Nanobody variants against a KEOPS complex subunit from Candidatus Bathyarchaeota

Target, a KEOPS complex subunit or one domain of it: MKVEGKIEVKFRDGRVAEAVVRAVSPDNKPAPEGVTVETWRSRRKLLGLIKCSRGVETFLSTLDDLLSSVQTAERALEMLKGEARKG

Starting nanobody: EVQVVESGGGLVQPGGSLRLSCAASGFTSTNPMGLLGWYRQAPGNQHERVAIITRIGITDYPDSVKGRFTISRDNAKNTGYLQMNSLKSEDTAVYYCATRGIFSASGGIDYWGQGTQVTVSS

Folding the sequences together gives this model.
């Protein structure tokens, strides 16, 4: 059984998009057996491709992990910008 | 360490409803709770996935419970719920809450509760 999923996340700023893509890069975290994850930037977007030869649970977990890490990275970047401006 | 505890099981007549709760502890802001699921096992059978919900809210159900069961979660409280409506005798089983942190290397479920018995009988 093979499942593929494509994702697209838009950001206001290409530098934010690049920073998020680097933070969530598959090179930083090993994927489970039977799963590949590719992410890249196109302009202000993060694009992702997940291929999974395991069950739907593994596919959804992988998708959820990626999207959760995107949210975390984006929030962290916004907090750093806010703290610098207070200074 | 992560701990998972179910509650809400019991005896109910066919057509009745129950709401199961799952309380998780041990997750942190840097290792938050990921996918949460409910699984069940009747005597002599394998574990059956009943419902899953991702941290961002994507759900999946097998045909056997679709339309009757609803999974939900509260990320701030690290809790999950399973609303079971229109219960049938074949829903009788021990129900387990199961979860994982994000970025688990196993690719699957890492933490399981002890189970709560649901019995549907006239």
């Amino acid at each position: 059984m093979k499942v593929e999923g494509k994702i697209e996340v838009k950001f206001r700023d290409g530098r934010v998009a690049e920073a998020v893509v680097r933070a969530v890069s598959p090179d930083n975290k090993p994927a489970p057996e039977g799963v590949t994850v590719e992410t890249w930037r196109s302009r202000r977007k993060l694009l992702g491709l997940i291929k999974c030869s395991r069950g739907v649970e593994t596919f959804l977990s992988t998708l959820d992990d990626l999207l959760s890490s995107v949210q975390t990275a984006e929030r962290a970047l916004e907090m750093l910008k806010g703290e610098a401006r207070k200074g | 360490e992560v701990q998972v505890v179910e509650s809400g099981g019991g005896l109910v007549q066919p057509g009745g409803s129950l709401r199961l709760s799952c309380a998780a502890s041990g997750f942190t802001s840097t290792n938050p709770m990921g996918l949460l699921g409910w699984y069940r096992q009747a005597p002599g059978n394998q574990h059956e996935r009943v419902a899953i919900i991702t941290r961002i809210g994507i759900t999946d159900y097998p045909d056997s419970v679709k339309g009757r069961f609803t999974i939900s979660r509260d990320n701030a409280k690290n809790t999950g719920y399973l609303q079971m409506n229109s219960l049938k005798s074949e829903d009788t089983a021990v129900y387990y809450c199961a979860t994982r942190g994000i970025f688990s290397a196993s690719g699957g479920i890492d933490y399981w509760g002890q189970g709560t018995q649901v019995t549907v009988s006239s």

The site lay on a helical stretch of the target, with hydrophobic Val56, Leu60, Leu63 and Leu67, acidic Glu57, Asp64 and Asp65, and polar Thr58, Ser61, Thr62, Ser68 and Ser69. Loop residues Lys29 and Pro32 completed it. Every structure and binding outcome here was predicted, and none was measured.

Numbering runs sequentially along each chain and follows no antibody scheme. All swaps were in the binder. Each mutant was built on the best design so far, called the reference, and compared with it. The first reference was the starting nanobody, which the model could not place reliably on the target.

1. T54S, in CDR2, was predicted to improve binding. The binder now took up a defined position, with its Ser54 against target Leu60. Serine keeps threonine's hydroxyl but lacks its methyl group, so the smaller side chain may have let the loop settle closer to the helix. This mutant became the reference.

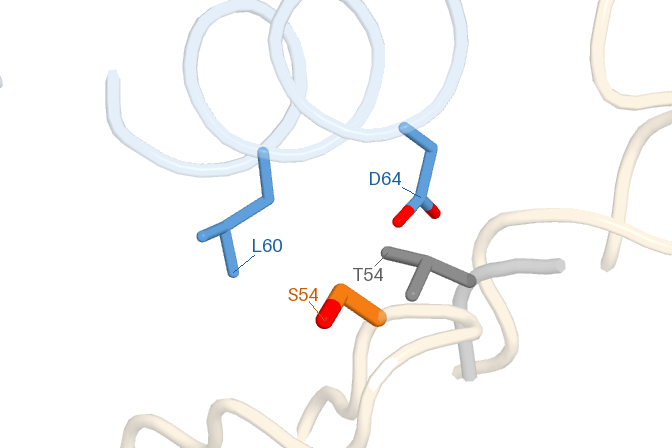
T54S near target Leu60 and Asp64, with the old side chain in gray, the new one in orange and target residues in blue. Each close-up shows one of several predicted models, with close polar atoms joined by dashes; only those that persist from model to model count as bonds in the text.

2. I102K, in CDR3, was predicted to impair binding. Binder Ile102 had rested against target Asp64 and Ser68, and with lysine there was no dependable bound arrangement. A positive charge might seem suited to this acidic surface, but the position apparently depended more on compact, nonpolar packing. The swap was dropped.

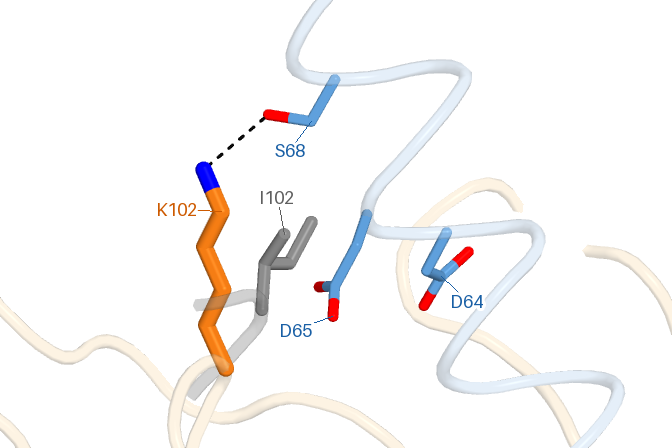
I102K with target Asp64, Asp65 and Ser68.

3. I58V, in CDR2, gave a poorer predicted binder. Valine touched target Leu60, as isoleucine had. Elsewhere, binder Ile56 gained a backbone hydrogen bond to target Asp64, while binder Ile52 lost contact with target Val56. These mixed changes did not clearly explain the decline. The reference kept Ile58.

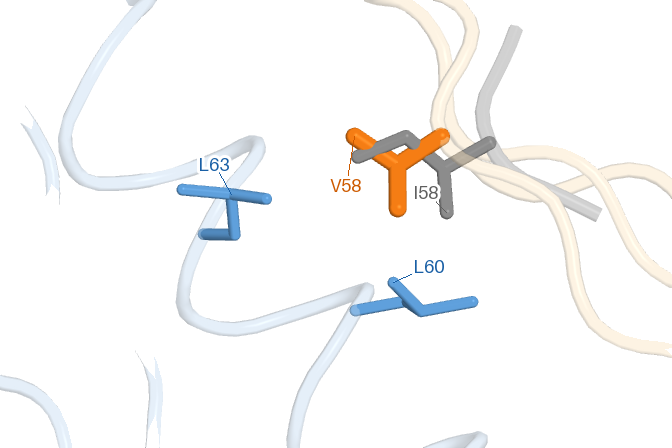
I58V beside target Leu60 and Leu63.

4. With F103M, in CDR3, the nanobody was predicted to bind much more tightly. Its Phe103 had lain against target Asp65 and Ser68. Methionine gave up Ser68 but stayed on Asp65 and added a backbone hydrogen bond to it. Replacing a rigid ring with a flexible chain plausibly let the backbone reach a better bonding geometry. The swap joined T54S in the reference.

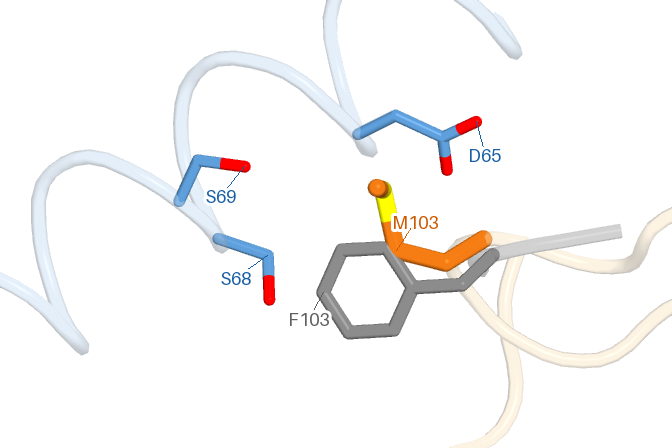
F103M with target Asp65, Ser68 and Ser69.

5. I52P, in CDR2, was expected to make a far weaker binder. Binder Ile52 had spanned target Val56, Glu57 and Leu60, and the proline mutant could not be placed with confidence. Proline has less reach, restricts the backbone and lacks an amide hydrogen, so it may have disturbed both the packing and the local fold. Isoleucine stayed.

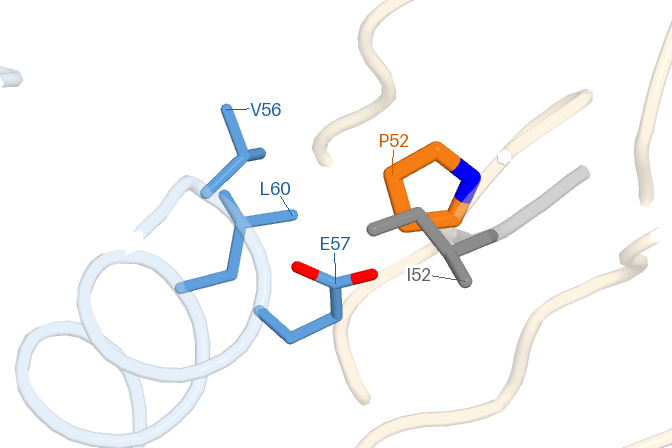
I52P facing target Val56, Glu57 and Leu60.

6. P32I, in CDR1, left predicted binding about the same. Neither proline nor isoleucine made lasting contact with the target, which fitted a position outside the interface. Binder Arg55 stopped packing against target Asp64, at no evident cost. The swap was not carried forward.

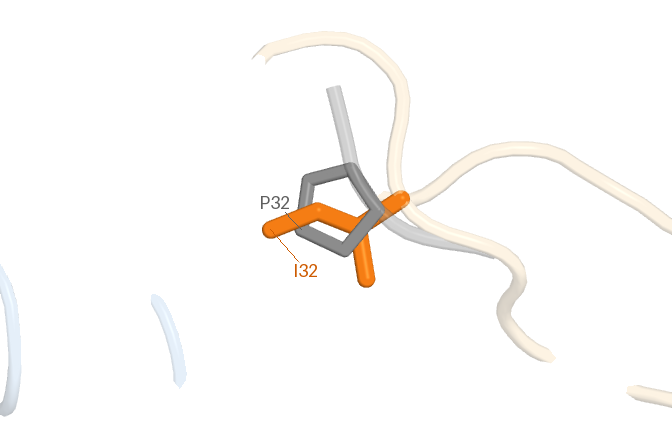
P32I in the binder, with no target residue close enough to be drawn.

7. S54K, in CDR2, made the nanobody far less likely to bind, by the model. Its Ser54 had sat against target Leu60, and lysine left no reliable complex. Since even threonine had done worse than serine, the likely cause was a space too tight for a long, charged side chain. The reference was unchanged.

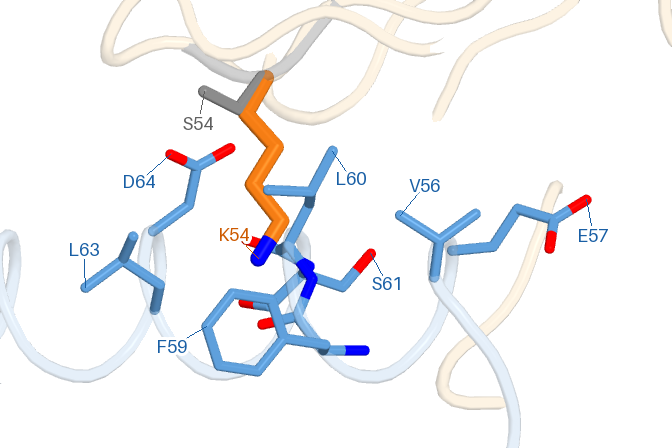
S54K laid onto the reference's pose, among target Val56, Glu57, Phe59, Leu60, Ser61, Leu63 and Asp64.

8. R55A and D60M in CDR2, together with M103Y in CDR3, were predicted to impair binding greatly. Binder Ala55 kept arginine's packing and backbone hydrogen bond with target Asp64, and binder Met60 met target Val56 as aspartate had. Binder Tyr103 touched target Asp65 and Ser68 without the backbone bond to Asp65, repeating the phenylalanine pattern. The binder's Arg49, Ile52 and Ile102 also lost packing against target Glu57, Val56 and Asp64, respectively. The returning aromatic ring was a reasonable suspect, though its effect was not isolated. None of the swaps was kept.

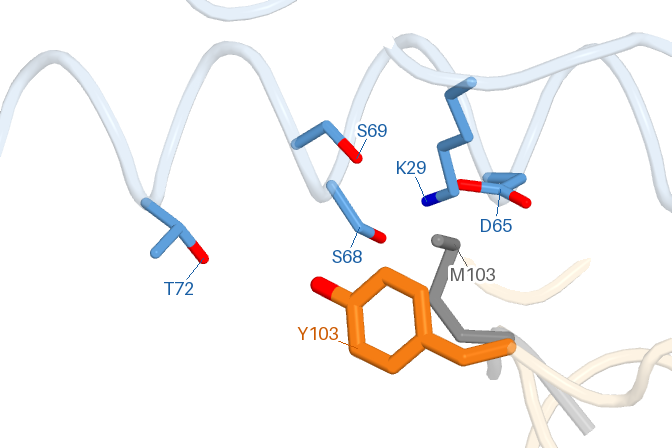
M103Y with target Lys29, Asp65, Ser68, Ser69 and Thr72.

9. L35M in CDR1, with R55Y and I56M in CDR2, gave a much poorer predicted binder. At binder position 35, methionine kept target Glu57 but traded Leu60 for Ser61. At binder position 56, methionine kept target Leu67 and lost Leu63. Binder Tyr55 preserved the contacts with target Asp64, and binder Gly107 gained a backbone hydrogen bond to target Ser61. Thinner coverage of the target's leucines may have outweighed that bond, but no single swap could be blamed. The mutant was set aside.

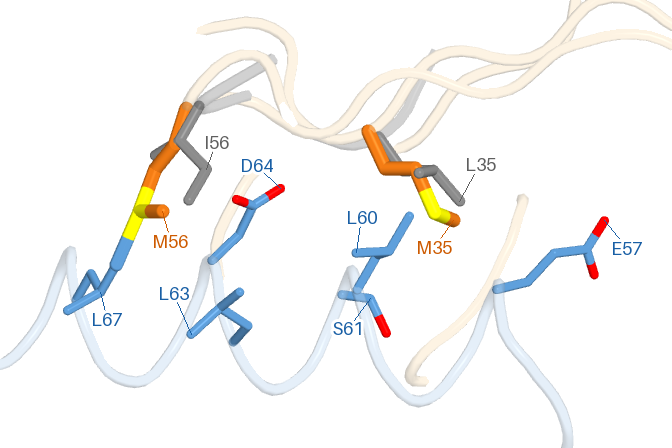
L35M and I56M with target Glu57, Leu60, Ser61, Leu63, Asp64 and Leu67.

10. The CDR2 mutant I52Y was predicted to bind far more weakly. Isoleucine's fit against target Val56, Glu57 and Leu60 gave way to an uncertain placement of the whole binder. Tyrosine was probably too bulky, and together with the proline result this suggested a need for a medium-sized aliphatic side chain. The reference retained Ile52.

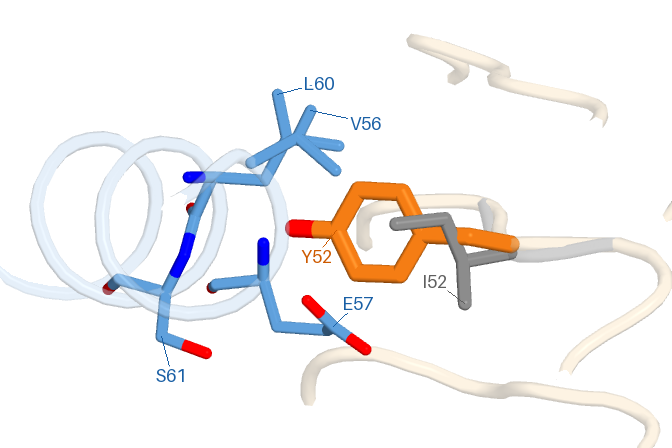
I52Y overlaid on the reference's pose, beside target Val56, Glu57, Leu60 and Ser61.

11. G101A, I102L and G107Y, all in CDR3, were expected to make a stronger binder. Binder Gly107 had made no stable contact, whereas Tyr107 lay against target Pro32, Ser61 and Thr62 and formed a backbone hydrogen bond to Ser61. Binder Leu102 reached target Ser68 as well as Asp64, while Ala101, like the glycine before it, had no steady partner. Elsewhere, binder Arg49 picked up target Val56, binder Ile56 gained a backbone hydrogen bond to target Asp64, and binder Arg55 lost its packing there. Aromatic rings often pack well against proline, so the tyrosine may have helped, but the gain belonged to the set. All three swaps entered the reference.

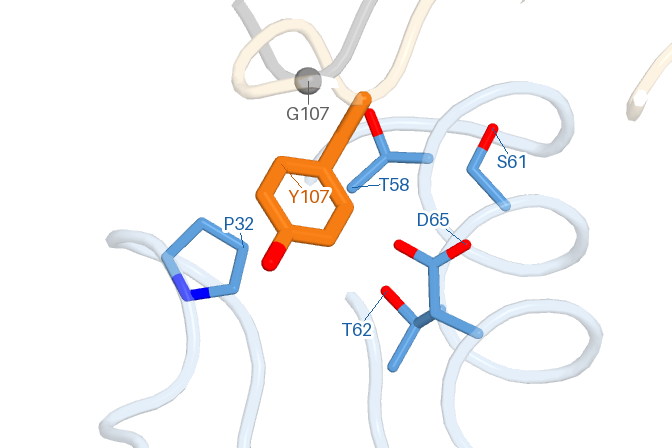
G107Y with target Pro32, Thr58, Ser61, Thr62 and Asp65.

12. L35N, in CDR1, was predicted to impair binding severely. Binder Leu35 had covered target Glu57 and Leu60, and with asparagine the model found no convincing way to seat the nanobody. The two side chains are fairly close in size, which pointed to the cost of burying a polar amide against a target leucine. The swap was discarded.

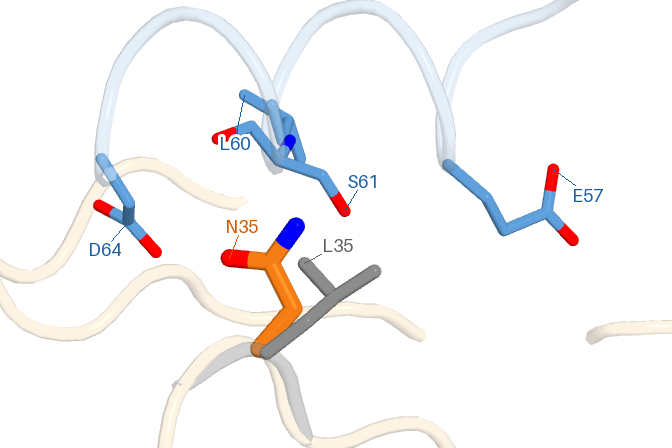
L35N laid onto the reference's pose, near target Glu57, Leu60, Ser61 and Asp64.

13. G34T, in CDR1, made no appreciable difference to predicted binding. Glycine had only grazed target Asp64, and threonine packed against it. Binder Arg100 gained a hydrogen bond to target Ser61, and binder Tyr107 a backbone hydrogen bond to target Thr58. Meanwhile, binder Leu102 shifted from target Asp64 to Asp65, and binder Ile56 lost both target Leu63 and its backbone bond to Asp64. The gains and losses may have cancelled. The reference kept Gly34.

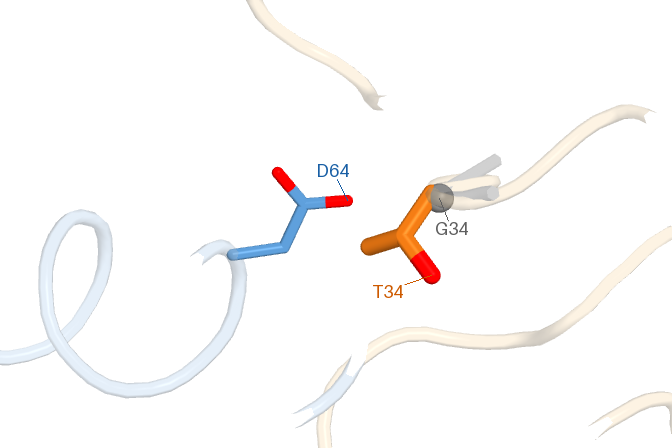
G34T beside target Asp64.

14. I58V, in CDR2, was tried on the updated reference and was predicted to bind about equally well. Both side chains touched target Leu60, and binder Arg100 gained a hydrogen bond to target Ser61. The same swap had been unfavorable in mutant 3, so its cost seemed to depend on the surrounding sequence. It was again left out.

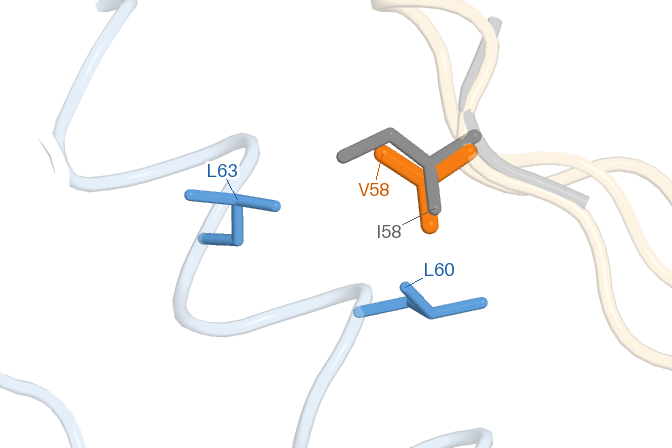
I58V with target Leu60 and Leu63.

15. L35N in CDR1, I56Y in CDR2 and Y107V in CDR3 made binding far less likely, by the model. In the reference, Leu35 had met target Glu57 and Leu60, Ile56 had packed against target Leu63 and Leu67, and Tyr107 had covered target Pro32, Ser61 and Thr62. The mutant had no trustworthy placement. L35N alone had already produced such a loss, so little could be learned about the other swaps. None was retained.

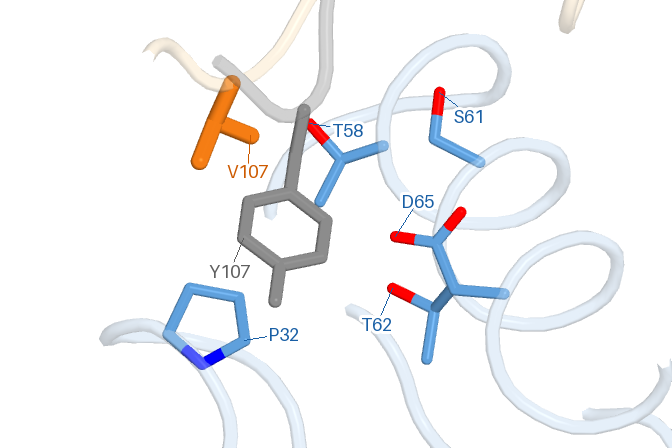
Y107V overlaid on the reference's pose, with target Pro32, Thr58, Ser61, Thr62 and Asp65.

16. D60Y, in CDR2, gave neither a better nor a poorer predicted binder. Tyrosine touched target Val56 just as aspartate had, while binder Arg49 lost its packing against target Glu57. That such different residues performed alike suggested a tolerant position. The reference kept Asp60.

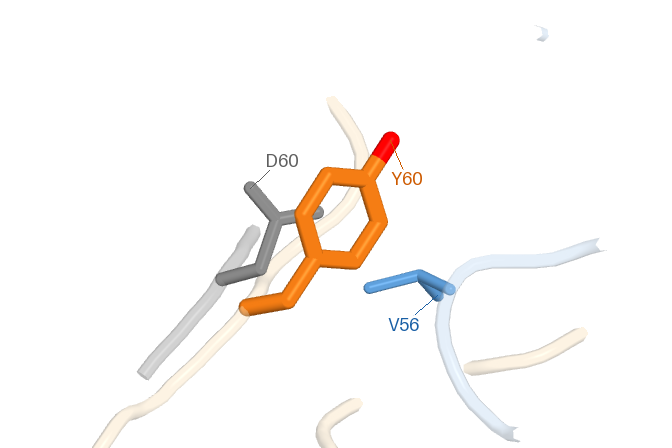
D60Y next to target Val56.

17. The mutant combining G34Y in CDR1, R55K in CDR2 and Y107E in CDR3 was expected to be a much weaker binder. The reference's Gly34 had skimmed target Asp64, its Arg55 had made a backbone hydrogen bond to that residue, and its Tyr107 had bridged target Pro32 and the helix. No reliable complex remained. Tyrosine may have crowded the glycine's space, or glutamate may have been repelled near target Asp65, but these effects could not be separated. The reference stood.

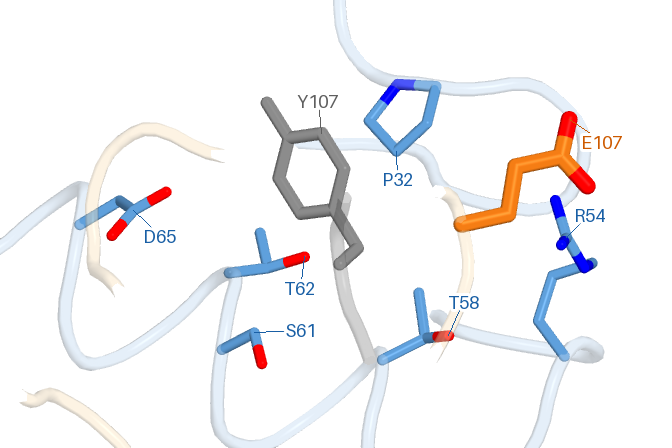
Y107E laid onto the reference's pose, with target Pro32, Arg54, Thr58, Ser61, Thr62 and Asp65.

18. With S54Y and I56A in CDR2 and L102Q in CDR3, the nanobody was predicted to bind far more weakly. Its position on the target became uncertain. Tyrosine put bulk where serine had fitted against target Leu60, alanine removed most of the side chain that had covered target Leu63 and Leu67, and glutamine replaced the leucine on target Asp64 and Ser68 with a polar group. Any of these could have contributed, and all were dropped.

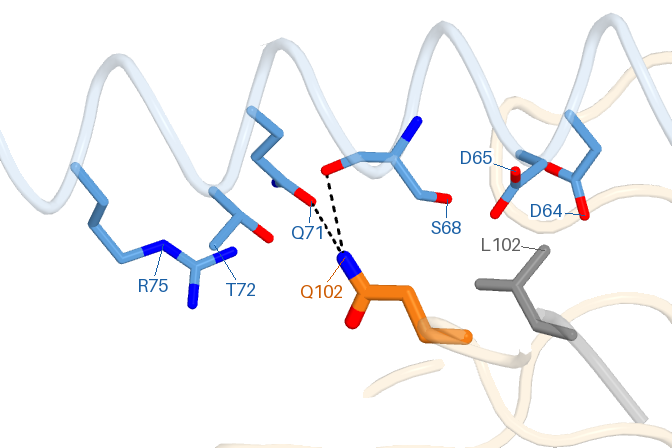
L102Q overlaid on the reference's pose, with target Asp64, Asp65, Ser68, Gln71, Thr72 and Arg75.

The best design overall was mutant 11, carrying T54S, G101A, I102L, F103M and G107Y. It was a far better predicted binder than the starting nanobody, and its interface was modelled with confidence.

Final nanobody: EVQVVESGGGLVQPGGSLRLSCAASGFTSTNPMGLLGWYRQAPGNQHERVAIISRIGITDYPDSVKGRFTISRDNAKNTGYLQMNSLKSEDTAVYYCATRALMSASYGIDYWGQGTQVTVSS

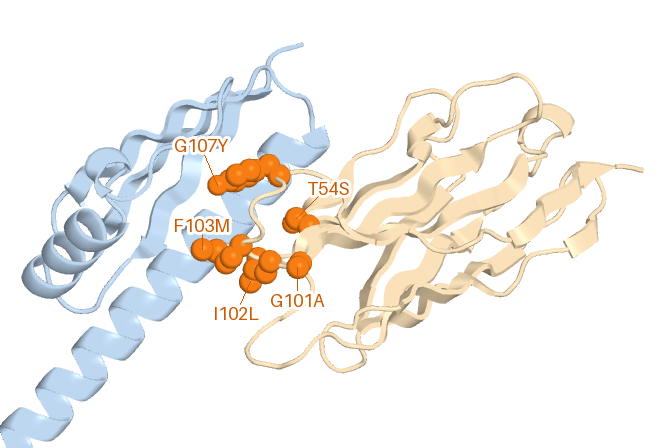
The whole final complex, with the target in pale blue, the binder in pale orange and side chains that differ from the start as orange spheres.

Against this target, the predictions favored aliphatic cover for the hydrophobic face of the helix. Binder Leu35, Ile52 and Ile58 gathered around target Leu60, with a small Ser54 beside them, while binder Ile56 covered target Leu63 and Leu67. In CDR3 they favored flexible methionine at 103, the largest gain from a single swap, and a branched nonpolar residue at 102. Binder Tyr107 extended the interface to target Pro32, though its benefit was seen only in combination.

The target's acidic residues had specific partners in the model. Target Asp64 formed backbone hydrogen bonds with binder positions 55 and 56, and target Asp65 formed one with binder Met103, along with a salt bridge to binder Arg100. Target Glu57 took a hydrogen bond from Tyr39 and a salt bridge from Arg49, both in the binder's framework. Binder Tyr39, Arg49 and Arg100 were never swapped, so their importance was inferred from contacts alone.

In the binder, the predictions disfavored asparagine at 35, proline or tyrosine at 52, residues larger than serine at 54, lysine at 102 despite the nearby acids, and probably aromatic rings at 103. The single swaps at binder positions 32, 34 and 60 were tolerated but offered no predicted gain.